# Tuning a minibinder against an archaeal DUF2190 protein

The target is an archaeal protein of the DUF2190 family, or possibly one domain of it, and the binder is an 88-residue minibinder.

Target sequence: MANEAVIIELLGNEGDVVQYTVAAGTAITKGTLMYLSSDPRTILATSAQGQIFVGIASTDKTATDGATKIGVYTNGIFDLTDSSAGMTLGDICKIGGANLVATSDEAGALATAEHVGLVLETAAANEVVAVKIRK

Starting binder: DDTPRGRLIGYARQRDPETGNVLKVYAYRDGDGYRVYIRVFSKAGPENFLYRLSPEEARNASEIFRRLHPDLYARFRDAFEQVFAELQ

In silico complex, binder last:
Amino acid sequence: MANEAVIIELLGNEGDVVQYTVAAGTAITKGTLMYLSSDPRTILATSAQGQIFVGIASTDKTATDGATKIGVYTNGIFDLTDSSAGMTLGDICKIGGANLVATSDEAGALATAEHVGLVLETAAANEVVAVKIRK
Amino acid sequence: DDTPRGRLIGYARQRDPETGNVLKVYAYRDGDGYRVYIRVFSKAGPENFLYRLSPEEARNASEIFRRLHPDLYARFRDAFEQVFAELQ
Repeated sequence: MANEAVIIELLGNEGDVVQYTVAAGTAITKGTLMYLSSDPRTILATSAQGQIFVGIASTDKTATDGATKIGVYTNGIFDLTDSSAGMTLGDICKIGGANLVATSDEAGALATAEHVGLVLETAAANEVVAVKIRK
Repeated sequence: DDTPRGRLIGYARQRDPETGNVLKVYAYRDGDGYRVYIRVFSKAGPENFLYRLSPEEARNASEIFRRLHPDLYARFRDAFEQVFAELQ
């Protein structure tokens, strides 16, 4: 897997981990950005803009371990990867692809629940950037 | 191999204009000691280094990291020294 999030600082109670449902046959790498994929409360690794971000996988899961739940970090500062356009300090970002983020209109991202978090430093296209998440 | 732990007390980011490479250095207070997390970004992708330091080692961080990472230190001296000032 590429461009997994890297923990910079967990906030709240050790990142305020929330449990979600995953398919038993799905492999997930710690640091994968996750989105709400199906009803109820079921998540997948991000793949495209427009996905409703929920958090960052807190553990590995293998396709064969039989697990149907995974915890995601919902509160912290992470190094994330910009998808293509760069980001400016103070932007709200959204999912930009597989483990990627893109700058967004704050009102739009919040209204659709697509927001990932607050961009904490200016980054050029494809650079790694610190983002504060809270979902 | 593990994640940084503790309260973030220092951070610097520096770009090397010759190569386009980027360094991020983080320092944390973690209990009675410190952690230093170094991320280096190149075309080959990120390289990450995480170290725990005793209080004595933190006071000597510049000397220690000049030995551990002489080429990185030489290229990114300002970032290392900015962060290590927080360990003094």

The site on the target combines strand residues V6, I7, I8, E9, I77, D79, V128, V129 and A130 with loop residues L120, E121, T122, A123 and E127. It offers hydrophobic side chains interspersed with acids. Every structure and outcome described here comes from computation, not measurement.

The starting binder meets this surface mainly with three strands. On the first, Y11 hydrogen-bonds to target E121, while R13 and R15 form salt bridges with E121 and E127, respectively. On the second, K24 pairs with target D79 and E121, Y26 lies against I8 and hydrogen-bonds to D79, and Y28 bonds to the I8 backbone. On the third, Y37 and R39 cover target V6, R39 also pairs with D79, and F41 rests on V128.

Each step is made on the running best and compared with it. Changes are always in the binder.

## Step 1: Y11M+P46A

With Y11M+P46A, computed binding goes up, and the pair becomes the running best. Methionine gives up the tyrosine's hydrogen bond and only grazes target E121. Position 46, on the fourth strand, has no lasting contact with the target either way. Nearby, binder R13 gains a salt bridge to E127 and moves its backbone hydrogen bond from target T122 to V128. A slimmer neighbour may let the arginine settle better, though neither change is tested alone.

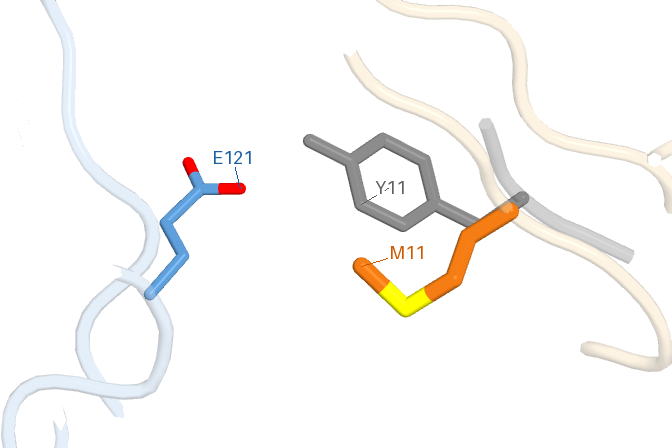
Y11M beside target E121, with the old side chain in gray, the new one in orange and target residues in blue. Each close-up shows one of several predicted models, with close polar atoms joined by dashes; only those that persist from model to model count as bonds in the text.

## Step 2: T3R+K24R+Y28I

T3R+K24R+Y28I brings a large predicted loss. The variant cannot be placed reliably on the target, so only the old contacts guide us. Binder T3, in a loop, sits against target I7, K24 bridges D79 and E121, and Y28 bonds to the I8 backbone. Isoleucine has no polar group for that bond, and arginine is much bulkier than threonine. Any of the three changes could contribute.

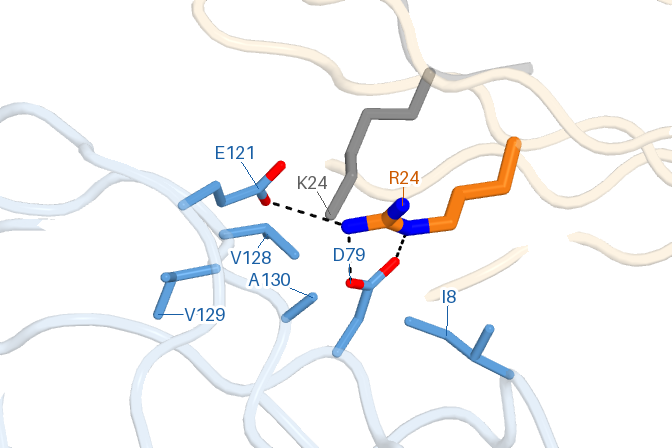
K24R among target D79, E121 and V128.

## Step 3: L8G+R13V+Y26L

Computed binding drops sharply with L8G+R13V+Y26L, and no dependable pose emerges. Binder L8, on the first strand, leans on target E9, and glycine removes that side chain while probably loosening the strand. Valine cannot reproduce the salt bridges from R13 to E121 and E127, and leucine lacks the hydroxyl that Y26 offers D79. With so much removed together, the blame cannot be divided.

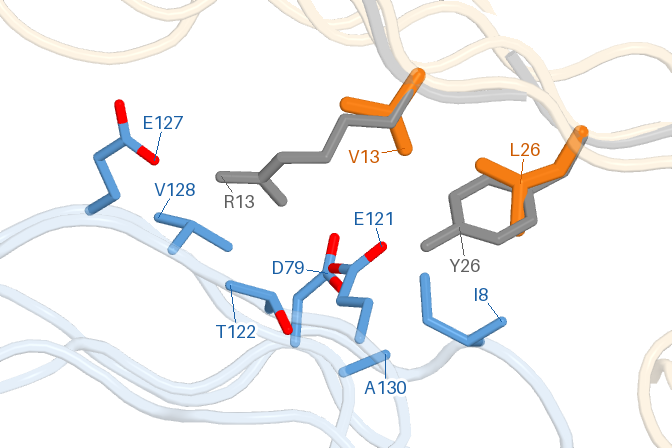
R13V+Y26L laid onto the earlier pose, near target I8, D79, E121 and E127.

## Step 4: L8D+V22N

L8D+V22N is a far poorer predicted binder, with no trustworthy placement. Aspartate puts a negative charge where leucine meets target E9, so repulsion is plausible. Binder V22, on the second strand, only brushes E127, but asparagine favors strands less than valine and could also matter.

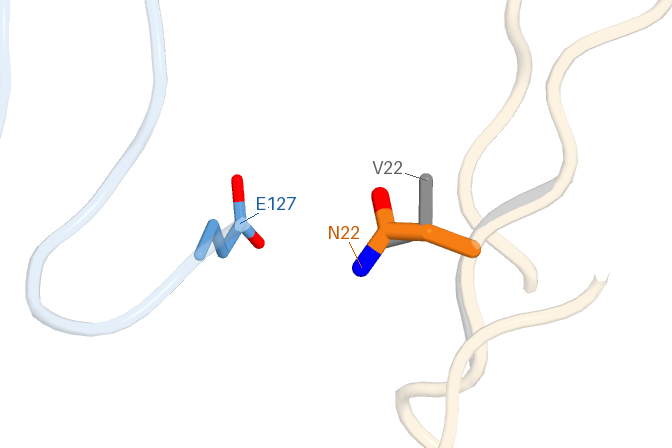
V22N laid onto the earlier pose, beside target E127.

## Step 5: R39K+F41L

The pair R39K+F41L gives a large predicted loss and leaves the pose uncertain. Both changes look conservative. However, lysine keeps the charge without the broad guanidinium of R39, which lies between target V6 and D79, and leucine offers V128 less surface than a phenyl ring. Shape may matter on this third strand as much as chemical class.

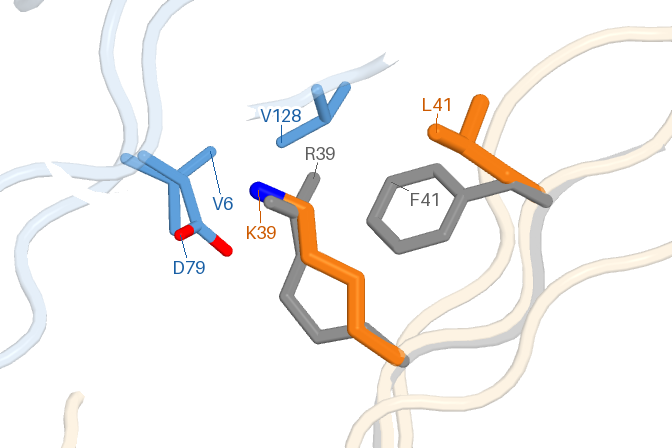
R39K+F41L laid onto the earlier pose, facing target V6, D79 and V128.

## Step 6: K24R

With K24R alone, computed binding goes down. Arginine keeps the salt bridges to target D79 and E121 and even adds contact with V128. Binder R13, however, loses its bridge to E127 and shifts its backbone bond from V128 to T122. The larger group may crowd a space that lysine fits well. K24 stays.

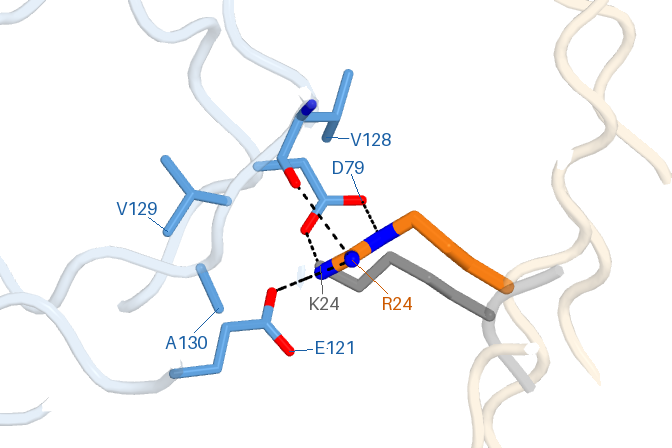
K24R with target D79, E121 and V128.

## Step 7: K24R+R39K+F41L

Combining K24R+R39K+F41L makes a much poorer predicted binder, without a credible pose. The variant swaps the lysine and arginine that converge on target D79 and shrinks the side chain over V128. Net charge is unchanged, yet R24 does not make up for the changes of step 5, which suggests that the placement of each charge counts.

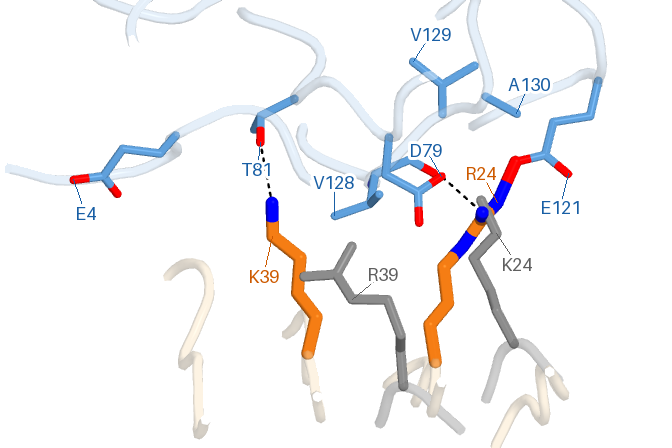
K24R+R39K around target D79, E121 and V128.

## Step 8: P4F+F41R+R77F

For P4F+F41R+R77F the predicted loss is large, and the complex is too uncertain to read. Binder P4 only skims target I7 and I8, though its rigid ring may shape its loop. R77, on the third helix, makes no persistent target contact. The most direct interface change is the charged arginine replacing the phenyl ring over V128, but its share is not isolated.

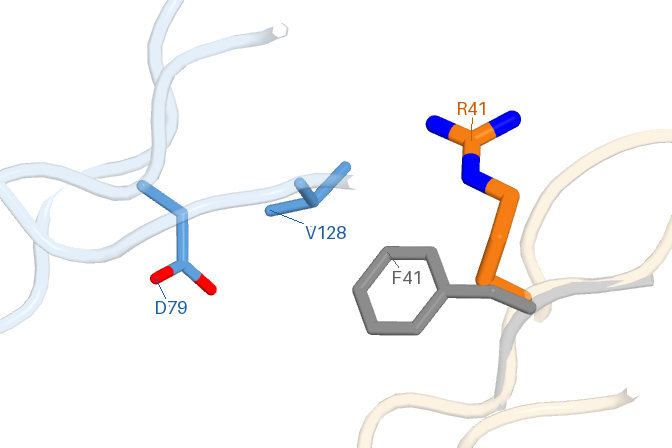
F41R laid onto the earlier pose, near target D79 and V128.

## Step 9: K24R+F41R+P55R

Computed binding falls steeply with K24R+F41R+P55R, again with no reliable pose. Binder P55, in the first helix, does not engage the target. Arginines at 24 and 41 would add bulk and positive charge around target D79 and V128, where binder R39 already sits. An acidic site does not seem to welcome arginine just anywhere.

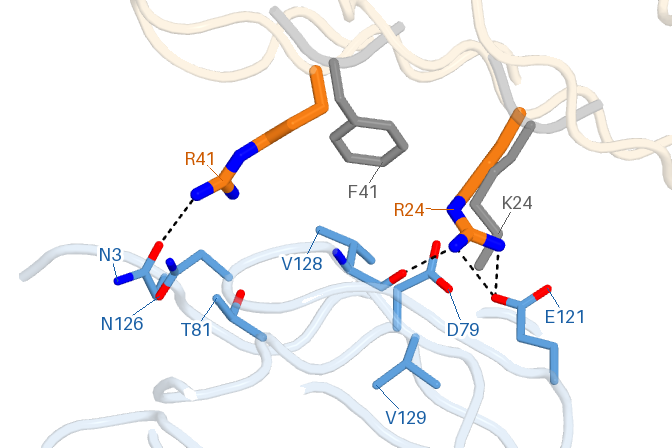
K24R+F41R with target D79, E121 and V128.

## Step 10: P4L+L8N+Y26L

P4L+L8N+Y26L is a far poorer predicted binder whose position cannot be settled. It frees the loop at position 4, makes the contact with target E9 polar, and removes the aromatic ring spanning I8 and D79. Asparagine is neutral, so the repulsion proposed in step 4 cannot explain every loss involving position 8. Thinning the hydrophobic cover around target I8 is another possibility.

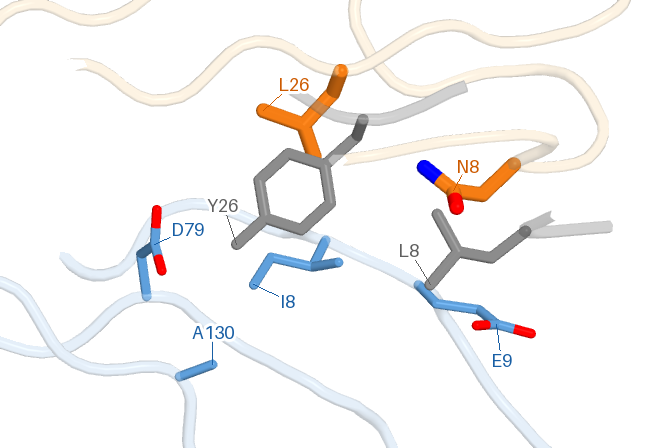
Y26L+L8N near target I8, E9 and D79.

## Step 11: G33D+Y37F+F84L

G33D+Y37F+F84L yields a predicted gain, and all three changes are carried forward. Only position 37 engages the target, and phenylalanine covers V6 and I8 as tyrosine does. Dropping a hydroxyl may suit that hydrophobic patch, but D33 on the third strand and L84 on the third helix could act through the binder's fold. Meanwhile, binder Y26 loses its hydrogen bond to D79, and R13 moves its backbone bond from V128 to T122. The contacts do not clearly account for the gain.

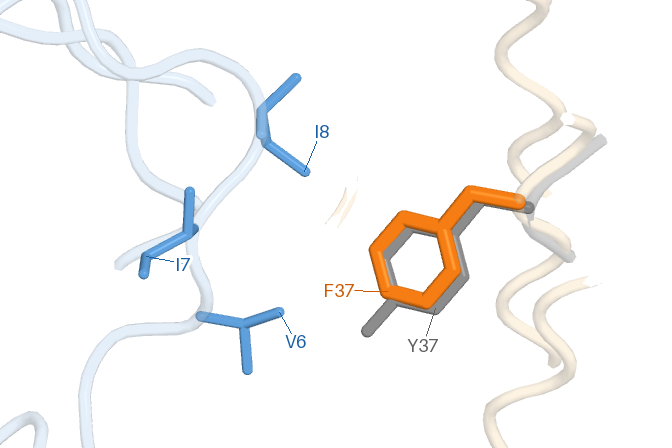
Y37F over target V6, I7 and I8.

## Step 12: F37M

F37M lowers computed binding. Methionine leaves target V6 and only grazes I7 and I8. Binder P4 moves against I7, Y26 regains its bond to D79, and R13 returns from T122 to the V128 backbone, but these shifts do not compensate. As a single change, this is good evidence that the patch prefers a flat ring to a flexible hydrophobic chain.

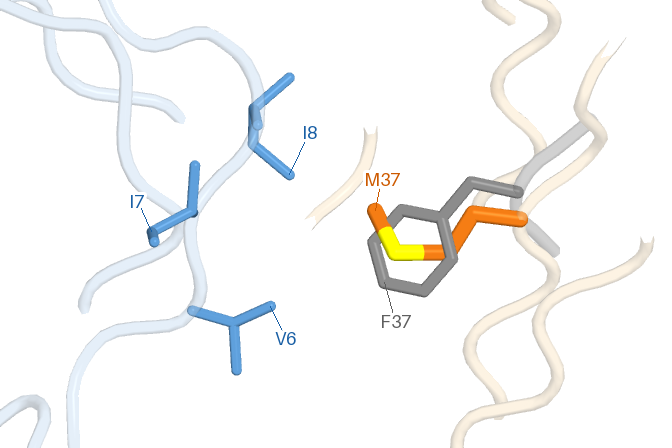
F37M beside target V6, I7 and I8.

## Step 13: L8P+R13L+K24R

With L8P+R13L+K24R comes a large predicted loss. Here the contacts can be read: leucine at 13 hardly reaches target E121, and both the salt bridge and the bond to the T122 backbone disappear. R24 still pairs with D79 and E121. Binder P8 and R7 now press against E9, while F37 loses I8. Losing R13 is a likely cost, but proline may also distort the first strand, and K24R is already unfavorable alone.

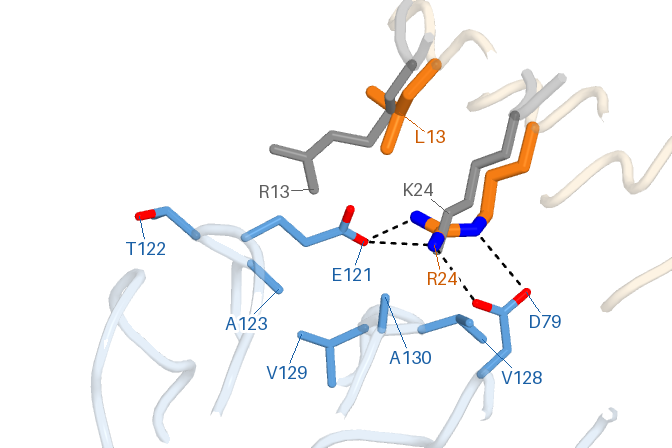
K24R+R13L facing target D79, E121, T122 and V128.

## Step 14: R39Y+F41K

R39Y+F41K is a poorer predicted binder. Tyrosine spreads across target V6, D79 and V128 but cannot form the salt bridge to D79. Lysine still lies along V128 and adds a hydrogen bond to N3, so a charged residue at 41 does not by itself rule out a pose. Elsewhere, binder V22 meets E127, Y26 bonds to D79, and R13 shifts from T122 to V128. The new contacts apparently fail to repay the lost ion pair, the lost phenyl ring, or both.

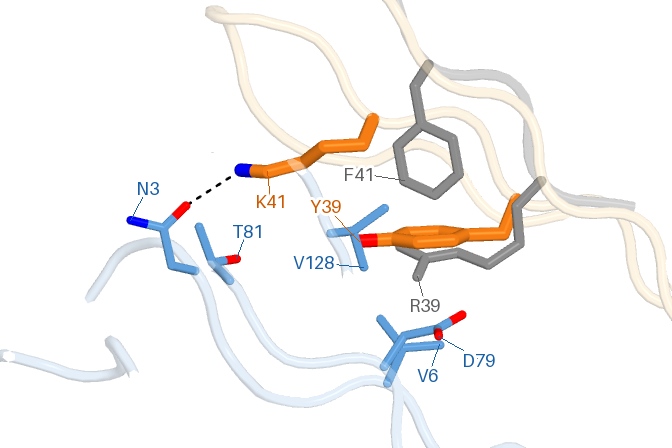
R39Y+F41K against target N3, V6, D79 and V128.

## Step 15: E63A

E63A leaves computed binding about the same. Position 63 is on the first helix, and neither side chain makes a stable contact with the target. Removing this distant charge offers no advantage, and the running best keeps E63.

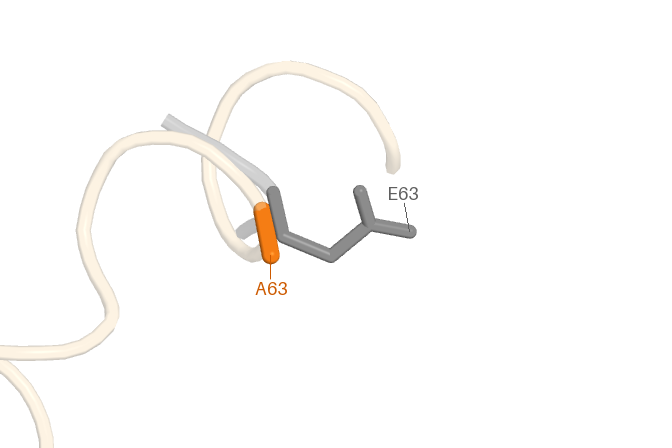
E63A, with no target residue close enough to be drawn.

## Step 16: P4V+L8K+F37M

Computed binding goes far down with P4V+L8K+F37M, and no pose is convincing. F37M already costs something alone by uncovering target V6. The deeper loss suggests further harm from replacing P4, near I7 and I8, or L8, which now only brushes E9. Lysine could in principle pair with that acid, but there is no sign of a benefit.

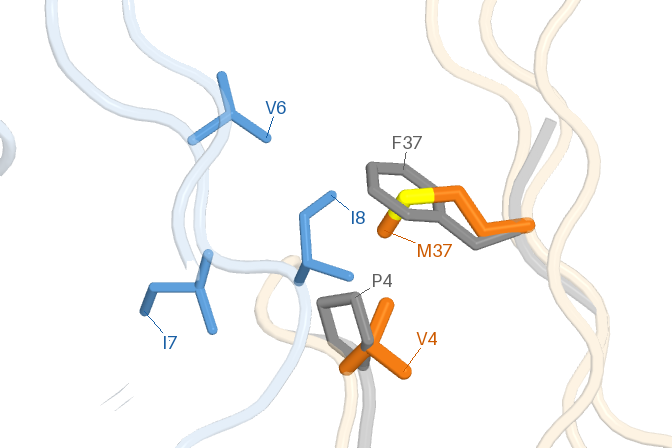
F37M+P4V laid onto the earlier pose, near target V6, I7 and I8.

## Step 17: R15E

R15E produces a predicted gain and becomes the running best. It turns a salt bridge with target E127 into a close approach of like charges, which should be unfavorable. Elsewhere, binder P4 and L8 settle against I8, M11 settles against E121, and R13 releases the T122 backbone. Perhaps the binder seats better without the old bridge, or E15 steadies its neighbour R13. The local contact does not explain the result.

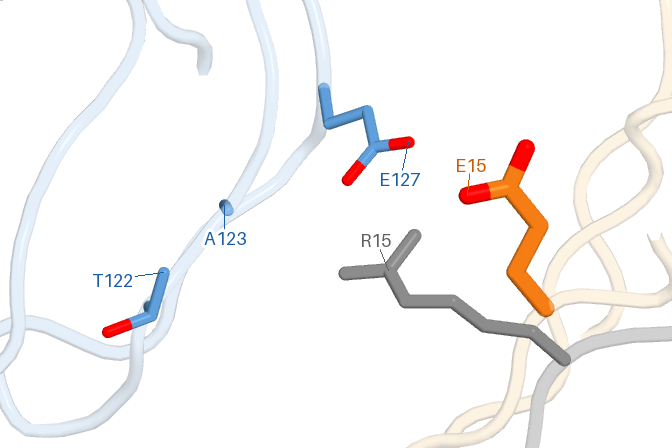
R15E near target T122, A123 and E127.

## What the target wants

The best design overall carries Y11M+R15E+G33D+Y37F+P46A+F84L. It is a far better predicted binder than the start, and its interface is modelled with confidence.

Final binder: DDTPRGRLIGMARQEDPETGNVLKVYAYRDGDDYRVFIRVFSKAGAENFLYRLSPEEARNASEIFRRLHPDLYARFRDAFEQVLAELQ

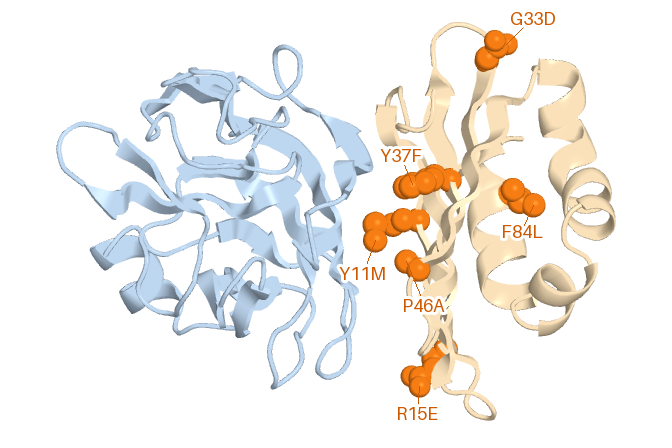
The whole final complex, with the target in pale blue, the binder in pale orange and the side chains that differ from the start as orange spheres.

The predictions favor precisely placed positive charges against the target's acids. Binder R13 pairs with E121 and E127 and bonds to the V128 backbone, K24 spans D79 and E121, and R39 joins D79 while covering V6. Lysine is preferred to arginine at 24, and glutamate to arginine at 15, despite nearby E127.

Around those charges, they favor aromatic rings on the hydrophobic residues: F37 on target V6 and I8, F41 on V128, and Y26 and Y28 on I8, with hydrogen bonds to D79 and the I8 backbone, respectively. Binder T3, P4 and L8 complete the cover of I7 and I8, and M11 lies against E121.

The changes to avoid are trading those rings for aliphatic or charged side chains, replacing R13 or R39, and disturbing P4 or L8. Only the preferences at 15, 24 and 37 rest on single changes at the interface. The others come from combinations and are less certain.